# Reading a Binder Interface One Substitution at a Time

The target is the Activator of Hsp90 ATPase homologue 1/2-like C-terminal domain-containing protein from Exiguobacterium.

Target sequence: MLDNFLMISSTISAPIETVWRLWTEPQHMMQWYRSSNGWYTTHVENELMEQGHFKSRMQREGSPTYVEYLGTYQEVSPLEHLRYQLEDGRLVEVMFIPLRHRTKVIEIFEDDQVNDPDAQRASWQSILDRFTTYVEAGNYTLVDQLNP

Starting binder design: MEHLDDFEEELLREFVRKLEKYLKEGGESVNVGVPEGDDDVYFIVLRGNGIKLSLEFSPEEFEEIDDASAKKLARFFLKALREIRKKSSR

Predicted structure:
Amino acid sequence: MLDNFLMISSTISAPIETVWRLWTEPQHMMQWYRSSNGWYTTHVENELMEQGHFKSRMQREGSPTYVEYLGTYQEVSPLEHLRYQLEDGRLVEVMFIPLRHRTKVIEIFEDDQVNDPDAQRASWQSILDRFTTYVEAGNYTLVDQLNP
Amino acid sequence: MEHLDDFEEELLREFVRKLEKYLKEGGESVNVGVPEGDDDVYFIVLRGNGIKLSLEFSPEEFEEIDDASAKKLARFFLKALREIRKKSSR
Repeated sequence: MLDNFLMISSTISAPIETVWRLWTEPQHMMQWYRSSNGWYTTHVENELMEQGHFKSRMQREGSPTYVEYLGTYQEVSPLEHLRYQLEDGRLVEVMFIPLRHRTKVIEIFEDDQVNDPDAQRASWQSILDRFTTYVEAGNYTLVDQLNP
Repeated sequence: MEHLDDFEEELLREFVRKLEKYLKEGGESVNVGVPEGDDDVYFIVLRGNGIKLSLEFSPEEFEEIDDASAKKLARFFLKALREIRKKSSR
């Protein structure tokens, strides 16, 4: 019964066009792509196309340690769907569903087969929740002004 | 289901029926279920072929979900399941 894939979601009070842009633009990814335990993104590259690559480098304040999340897109369907493969071979699917006043974001990702599945879900969910907060707080308009 | 009004409950049932139908038409033998007994959170659960996925919904989301959303979700799951199968066949 235990599957090799985990699913998380969030419903975000914003139109799908805003959600998609803030999900995919590097200047915004640098703001929200962080975990609850103090890691932050210091560098983002996002070639948003089939066979394009993305890289997110995360560091923790006061530590020389960093982690890179690298991936290669297999599908990019604007305002709808992303599929990419992480450097370790794990598949990730992201879906954007427009609701009347909101957007539902769904992520399916492959279990790393090493860590507890609930801990993995919690870690990925915390990042998705931070994205939700970033979008809903509206601070992205300031980021847009600073990174025209 | 008692914490949904009759209209929301009908929308949920139609959504589930369509999702399961589209998944079966796409060649997947998965079941769609909704656990009972939680007033604030509902789960659409997909089970089958060694896969279990749970998608969380709040009651107010059922008023915002339409037939197009059910079809998009089914298409998403069909695409995802196909990719999972390709990887598993290695």

Every structure and every ranking below is computed, and nothing here has been measured in a laboratory.

## 1. E64D on helix 2

Binder residue E64 sits on helix 2, where it lies against the target's L99 and R100 and forms a salt bridge with the target's R102. Aspartate carries the same negative charge on a shorter side chain. Does the working design gain or lose by the substitution E64D?

Neither: the two rank about level, and the starting design remains the working design. D64 keeps all of E64's contacts, including the salt bridge, while the neighbouring E63 loses its backbone hydrogen bond to R100. The preserved charge probably explains why so little changes.

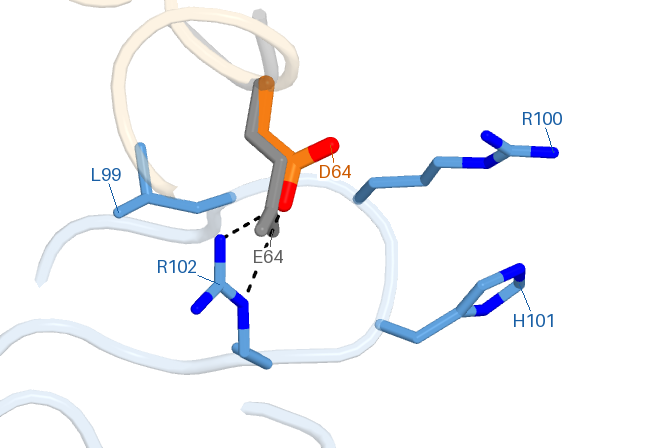
Close-up of E64D with the target's L99, R100, H101 and R102; the old side chain is gray, the new one orange and the target's residues blue. The close-ups each come from a single predicted structure, whose polar contacts are dashed; the description keeps to bonds found in a majority of the models.

## 2. E61D on helix 2

One turn earlier on the same helix, binder residue E61 hydrogen-bonds to the target's T11, rests against it, and forms a salt bridge with the target's K104. What should we expect when E61D shortens this side chain too?

This design ranks lower, so E61 stays. D61 still hydrogen-bonds to T11 and pairs with K104, and it adds a salt bridge with the target's R102. What it loses is the packing against T11, and E63 again drops its backbone hydrogen bond to R100. The smaller side chain may simply fill less of the space beside T11.

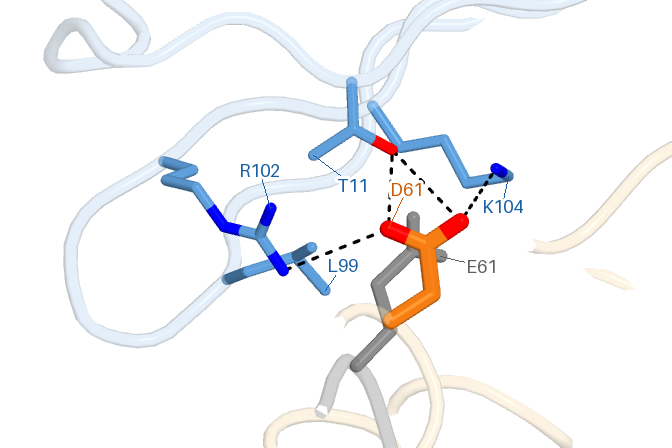
Close-up of E61D with the target's T11, L99, R102 and K104.

## 3. R75K on helix 3

Binder residue R75, on helix 3, makes one contact: a salt bridge with the target's E80. Lysine is also positively charged. Is R75K a fair exchange?

There is hardly any difference in rank, and the working design is unchanged. Yet K75 does not hold the salt bridge in the model; it has no lasting contact with the target at all. The likely inference is that this charge pair contributes little to the predicted binding.

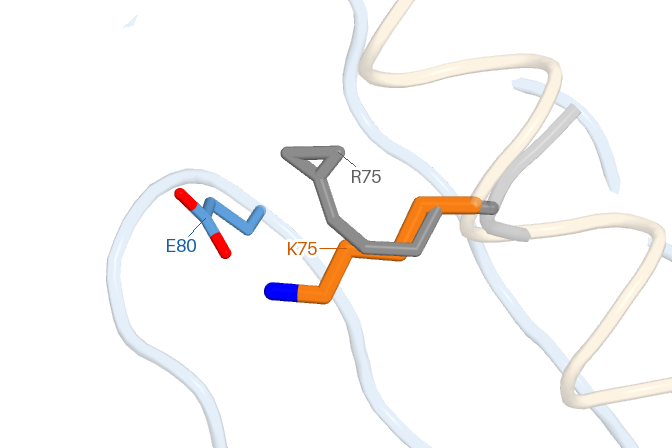
Close-up of R75K with the target's E80.

## 4. S54Q on strand 3

Binder residue S54 lies on strand 3 and only grazes the target's M7. Glutamine is longer but still polar. Can S54Q make more of this position?

It ranks about the same as the working design, which therefore stands. Q54 does no more than brush M7, just as serine did. Elsewhere, the side chain of E64 picks up a hydrogen bond to the backbone of the target's R100. A polar side chain with so little contact probably has little influence either way.

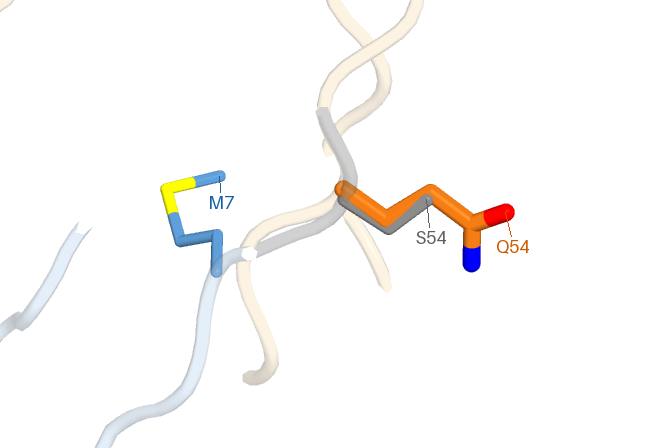
Close-up of S54Q with the target's M7.

## 5. S58A in the loop after strand 3

Binder residue S58 sits in the loop between strand 3 and helix 2, at the margin of contact with the target's R102. What does S58A cost, given that alanine has no hydroxyl group?

Nothing noticeable: the ranking is essentially level, and S58 is kept. A58 has no lasting contact with the target. Around it, binder residue I84 comes to rest against the target's L2, while E63 loses its backbone hydrogen bond to R100. The original contact was so slight that its loss would be expected to matter little.

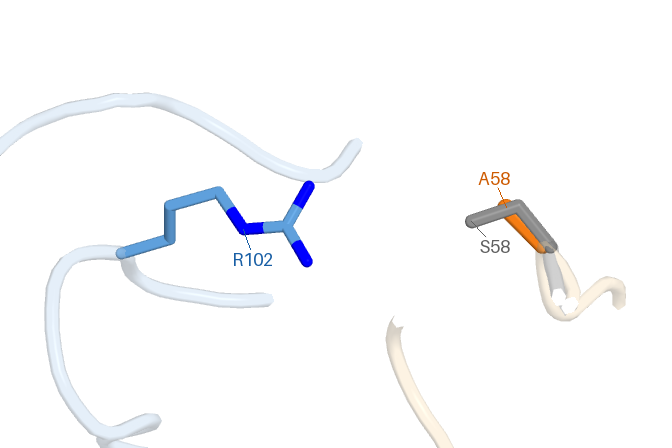
Close-up of S58A with the target's R102.

## 6. E61P on helix 2

Back at E61, with its hydrogen bond to the target's T11, its packing there and its salt bridge with K104, the substitution is now E61P. Proline has no charge and a rigid ring. How does the design fare?

It ranks lower, and glutamate stays. The binder shifts on the target: P61 now rests against S9 and makes a backbone hydrogen bond to K104. S54 gains hydrogen bonds with D3, N4 and F5 of the target, but L53 loses M7, and L55 loses both K104 and I106. Proline cannot replace glutamate's charge, which may be part of the reason, though the shift makes any single cause uncertain.

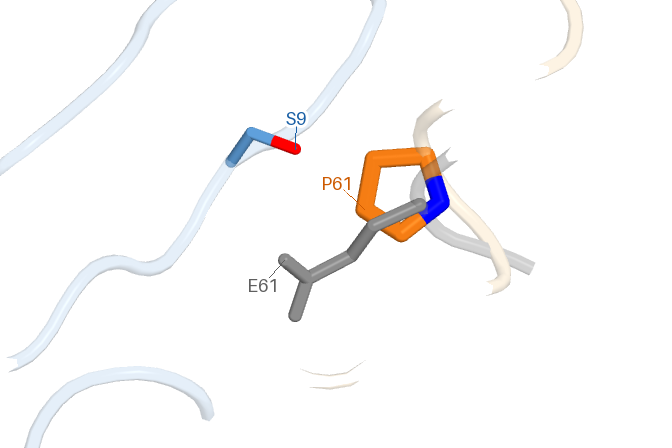
Close-up of E61P, with the old binder laid onto the new pose, and the target's S9.

## 7. K72L on helix 3

Binder residue K72, on helix 3, lies against the target's E80, M95 and P98, and its side chain hydrogen-bonds to the backbone of F96. Leucine gives up the charge for a greasy surface. Is K72L a gain or a loss?

The predictions barely separate the two, so K72 remains. L72 keeps M95 and P98, adds I97, and gives up E80 and the hydrogen bond. Hydrophobic contact plausibly makes up for the polar contact lost, since this patch of the target offers partners for both.

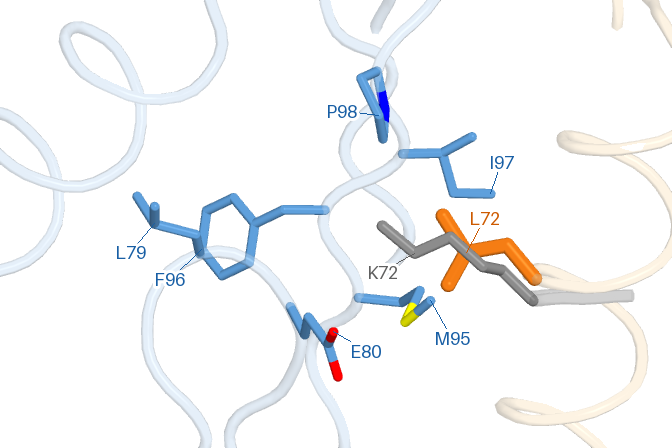
Close-up of K72L with the target's L79, E80, M95, F96, I97 and P98.

## 8. K79E on helix 3

Binder residue K79 forms a salt bridge with the target's E75. K79E reverses the charge, placing one acid near another. How heavily does the design pay?

Surprisingly, it does not: its rank is much the same, and the working design carries on with lysine. E79 sits close to E75 with no salt bridge, and K72 loses its contact with P98. Like charges should repel, so the contacts alone do not explain this result; the pair may matter little to the prediction.

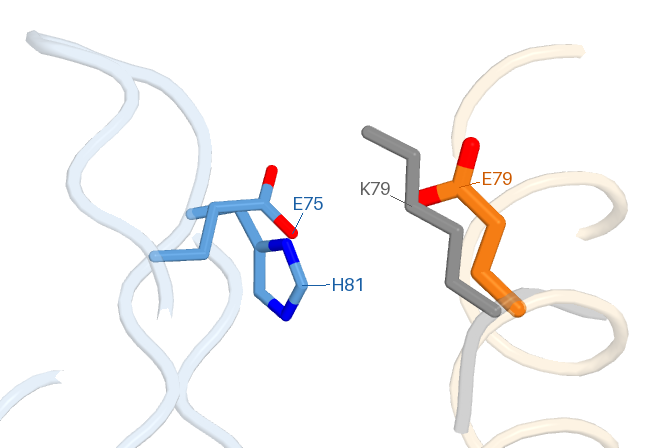
Close-up of K79E with the target's E75 and H81.

## 9. F57E on strand 3

Binder residue F57, on strand 3, lays its aromatic ring against the target's K104. A glutamate there could pair with that lysine by charge. Would F57E be the better partner?

It is expected to be a weaker binder, and F57 is retained. The salt bridge between E57 and K104 does form, and K79 gains a contact with H81. Against that, E63 loses its backbone hydrogen bond to R100, K72 its contact with E80, and R75 its salt bridge with E80. The aromatic surface may be worth more here than the added charge pair.

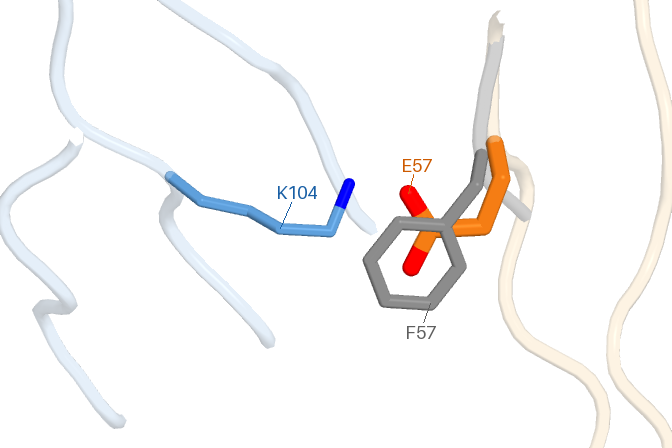
Close-up of F57E with the target's K104.

## 10. P35E on strand 1

Binder residue P35, on strand 1, has no lasting contact with the target. P35E brings in a flexible, negatively charged side chain. Can a substitution away from the interface change the ranking?

It can: this design ranks higher and becomes the working design. E35 does not touch the target either, and the one recorded change in contacts is a loss, between the binder's L53 and the target's M7. The contacts therefore do not explain the gain. An effect within the binder itself is possible, but nothing here demonstrates it.

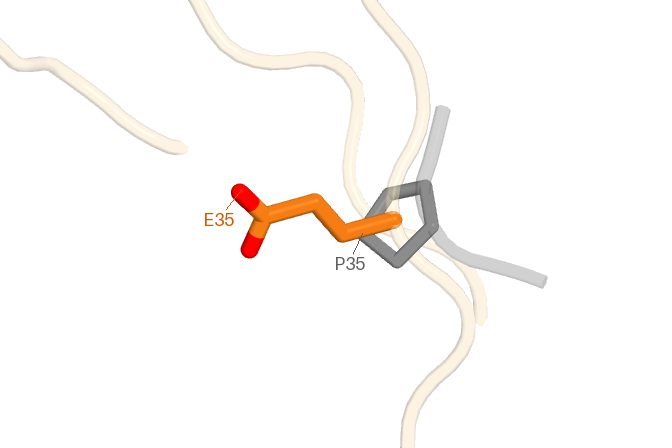
Close-up of P35E, where no target residue is close enough to be drawn.

## 11. L55E on strand 3

With P35E in place, attention moves to binder residue L55 on strand 3, which lies against the target's M7, K104 and I106. L55E offers a charge to the lysine. Does that repay the loss of a hydrophobic side chain?

Far from it: the design ranks much lower, and L55 stays. E55 gains a salt bridge with K104 and a hydrogen bond to S9, and it still touches M7, but contact with I106 is gone. A charged group probably sits poorly among hydrophobic neighbours, even with a lysine close by.

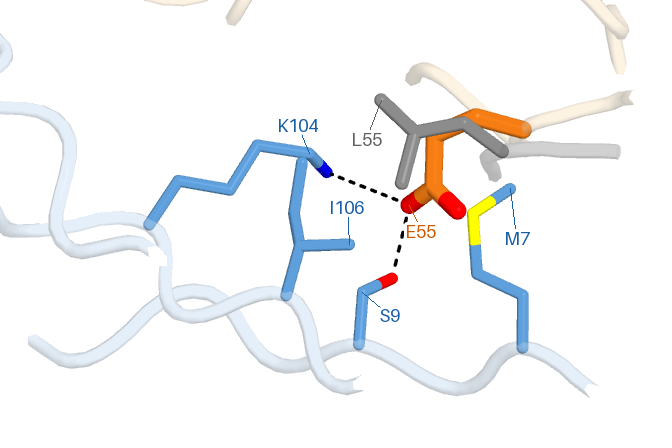
Close-up of L55E with the target's M7, S9, K104 and I106.

## 12. F76N on helix 3

Binder residue F76, on helix 3, spreads over the target's H81, E93, M95, I106 and I108. F76N swaps this large aromatic ring for a small polar side chain. What happens when so much contact is put at risk?

The design ranks higher, and it becomes the working design, now carrying P35E/F76N. N76 hydrogen-bonds to H81 and touches only H81 and M95. Nearby, F77 gains M95, E64 gains a backbone-to-backbone hydrogen bond with R100, and the side chain of S69 reaches the backbone of P98, while K87 no longer lies against E110. A polar side chain may suit the mixed surface around H81 and E93 better than a ring does.

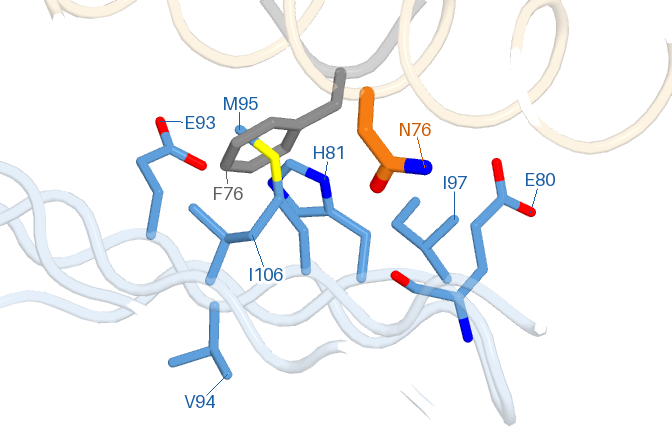
Close-up of F76N with the target's H81, E80, E93, V94, M95, I97 and I106.

## 13. S54I on strand 3

S54, the binder residue that only grazes the target's M7, is tried again, this time as S54I. Isoleucine is larger and hydrophobic, and M7 is hydrophobic as well. Does the match help?

The design ranks lower, and serine is kept. I54 touches M7 no more than serine did. Two contacts appear elsewhere, I65 with L99 and K72 with I97, but N76 loses its hydrogen bond to H81. That loss may contribute, though the contacts at position 54 itself give no clear reason.

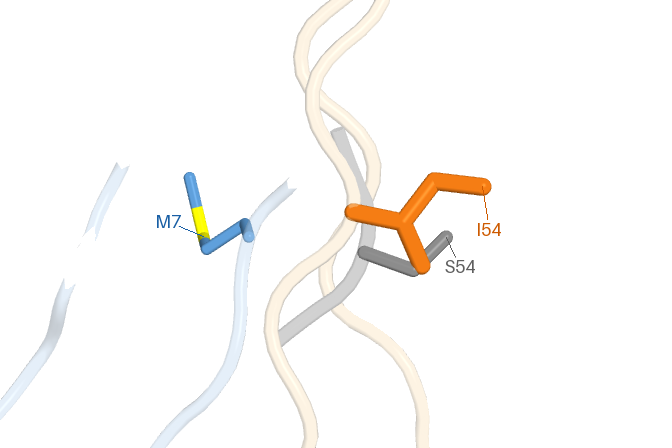
Close-up of S54I with the target's M7.

## 14. F57Y on strand 3

F57 still holds its aromatic ring against the target's K104. F57Y keeps the ring and adds a hydroxyl group. Is that enough to move the ranking?

It is not; the two are nearly indistinguishable, and F57 remains. Y57 rests against K104 as phenylalanine did. N76 gains contact with I97, S69 loses its hydrogen bond to the backbone of P98, and E64 bonds to the backbone of R100 through its side chain instead of its own backbone. Keeping the aromatic ring is the likely reason for the level result.

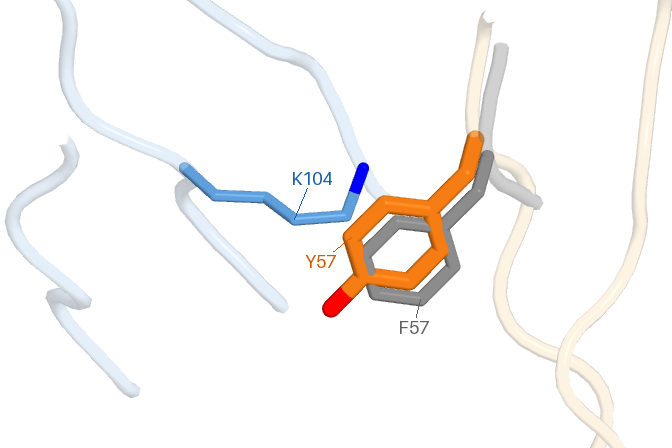
Close-up of F57Y with the target's K104.

## 15. E61F on helix 2

In the working design, E61 hydrogen-bonds to the target's T11, lies against T11 and L99, and pairs with K104. E61F puts a large aromatic ring in its place. Can size and greasiness make up for a lost charge?

They cannot: the design ranks far lower, and glutamate stays. F61 lies against L99 and K104 but loses T11 along with both polar interactions. L55 also loses K104, E64 its backbone hydrogen bond with R100, and K72 a hydrogen bond to the backbone of L79, while I65 gains L99. The missing negative charge beside K104 is a plausible cause.

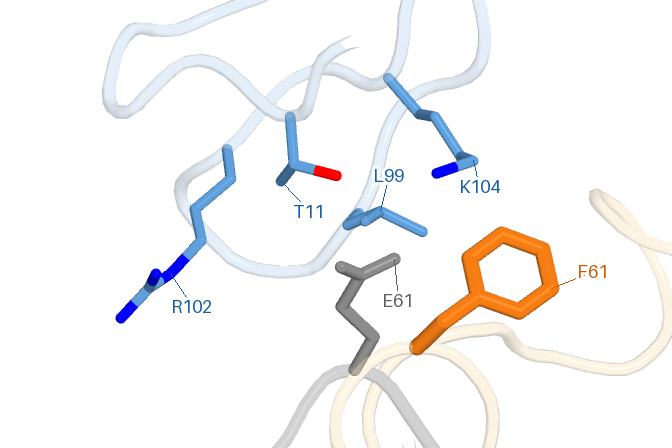
Close-up of E61F with the target's T11, L99, R102 and K104.

## 16. L73Q on helix 3

Binder residue L73, on helix 3, rests against the target's I97. Glutamine is similar in length but polar. How much can L73Q change at a single contact?

A great deal: this design ranks far lower, and L73 is kept. The model does not settle on a trustworthy placement of the binder, so there are no new contacts to interpret. A polar side chain is probably a poor partner for I97, although that alone may not account for so large a drop.

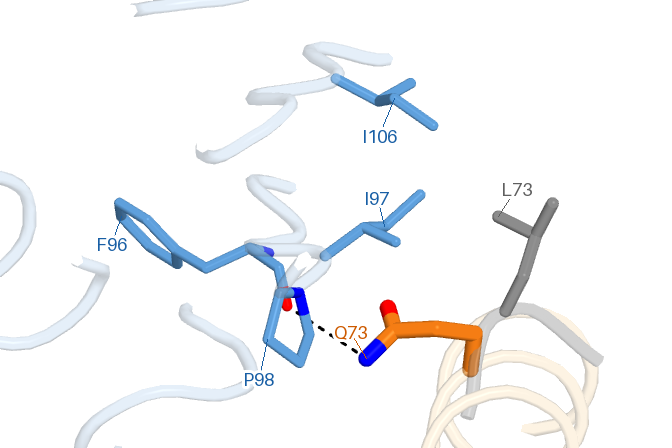
Close-up of L73Q with the target's F96, I97, P98 and I106.

## 17. L55D on strand 3

L55 again lies against the target's M7, K104 and I106. L55D introduces an acid shorter than glutamate. Does the smaller size make the charge easier to accommodate?

The design is still predicted to bind less well, and leucine stays. D55 hydrogen-bonds to both the side chain and the backbone of S9 and touches M7 and I8, but it loses K104 and I106. Gains elsewhere, including N76 with I97 and K87 with L91, do not rescue it. As with glutamate, the loss of hydrophobic contact with I106 is a likely reason.

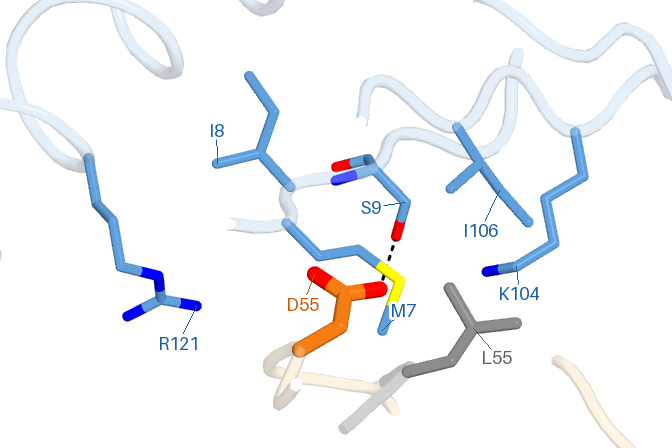
Close-up of L55D with the target's M7, I8, S9, K104, I106 and R121.

## 18. E64D on helix 2, in a new setting

E64D returns, now in a working design that carries P35E/F76N. Here E64 touches L99 and R100, shares a backbone-to-backbone hydrogen bond with R100, hydrogen-bonds to the backbone of H101 through its side chain, and pairs with R102. Does the substitution behave as it did at first?

This time it ranks higher, and the working design becomes P35E/F76N/E64D. D64 gives up the hydrogen bonds but forms salt bridges with both R100 and R102; N76 gains I97, and S69 loses its bond to the backbone of P98. The second charge pair may help. The setting clearly matters, but which earlier substitution makes the difference is not isolated.

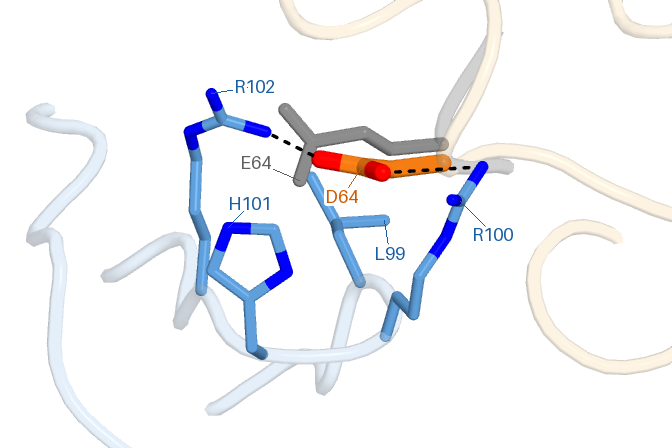
Close-up of E64D with the target's L99, R100, H101 and R102.

## 19. K87R on helix 3

Near the end of helix 3, binder residue K87 lies against the target's F5, hydrogen-bonds to the backbone of G89 and forms a salt bridge with E110. K87R keeps the positive charge on a larger side chain. Is bigger better?

Not visibly: the ranking is about even, and K87 stays. R87 keeps all three interactions and adds contact with L91, while I51 loses its contact with L2. With the charge and its partners preserved, a level result is unsurprising.

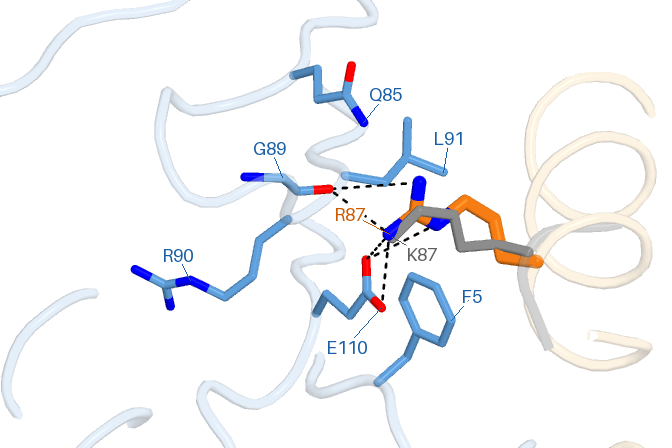
Close-up of K87R with the target's F5, Q85, G89, R90, L91 and E110.

## The best design

The best design overall carries P35E/F76N/E64D and ranks far higher than the starting design. Each substitution ranked higher when it was added, though the benefit of E64D appeared only after the other two were present.

Best binder design: MEHLDDFEEELLREFVRKLEKYLKEGGESVNVGVEEGDDDVYFIVLRGNGIKLSLEFSPEEFEDIDDASAKKLARNFLKALREIRKKSSR

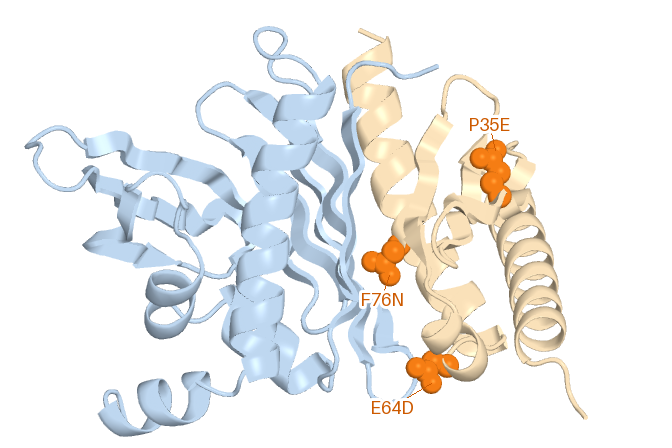
The whole final complex, with the target pale blue, the binder pale orange, and the side chains that differ from the start shown as orange spheres.

## What this target wants from a binder

The predictions favor hydrophobic side chains where the target is hydrophobic. Position 55 wants leucine against M7 and I106, and both acids rank lower there despite new polar bonds. Position 73 wants leucine against I97; glutamine is strongly disfavored. F77 and I84 also meet hydrophobic target residues, but no substitution tests them.

Position 57, beside K104, favors an aromatic residue: phenylalanine and tyrosine rank alike, and glutamate ranks lower. Position 61 favors glutamate, which reaches both T11 and K104; aspartate, proline and phenylalanine all fall behind. Position 64 wants an acid near R100 and R102, with aspartate preferred only in the later setting.

More contact is not always better. At position 76, asparagine ranks above phenylalanine near H81, despite touching less of the target. At position 54, serine and glutamine are equivalent, while isoleucine ranks lower for reasons that remain unclear.

Several positions tolerate change: 58, 72, 75, 79 and 87 each accept the one substitution tried, even where a salt bridge disappears. Position 35 favors glutamate over proline without touching the target, so residues outside the interface deserve testing too.

What the predictions advise against is placing a charge or a polar group where leucine meets the target's hydrophobic residues, and giving up the glutamate at position 61. A new salt bridge, on this evidence, does not reliably repay lost hydrophobic or aromatic contact.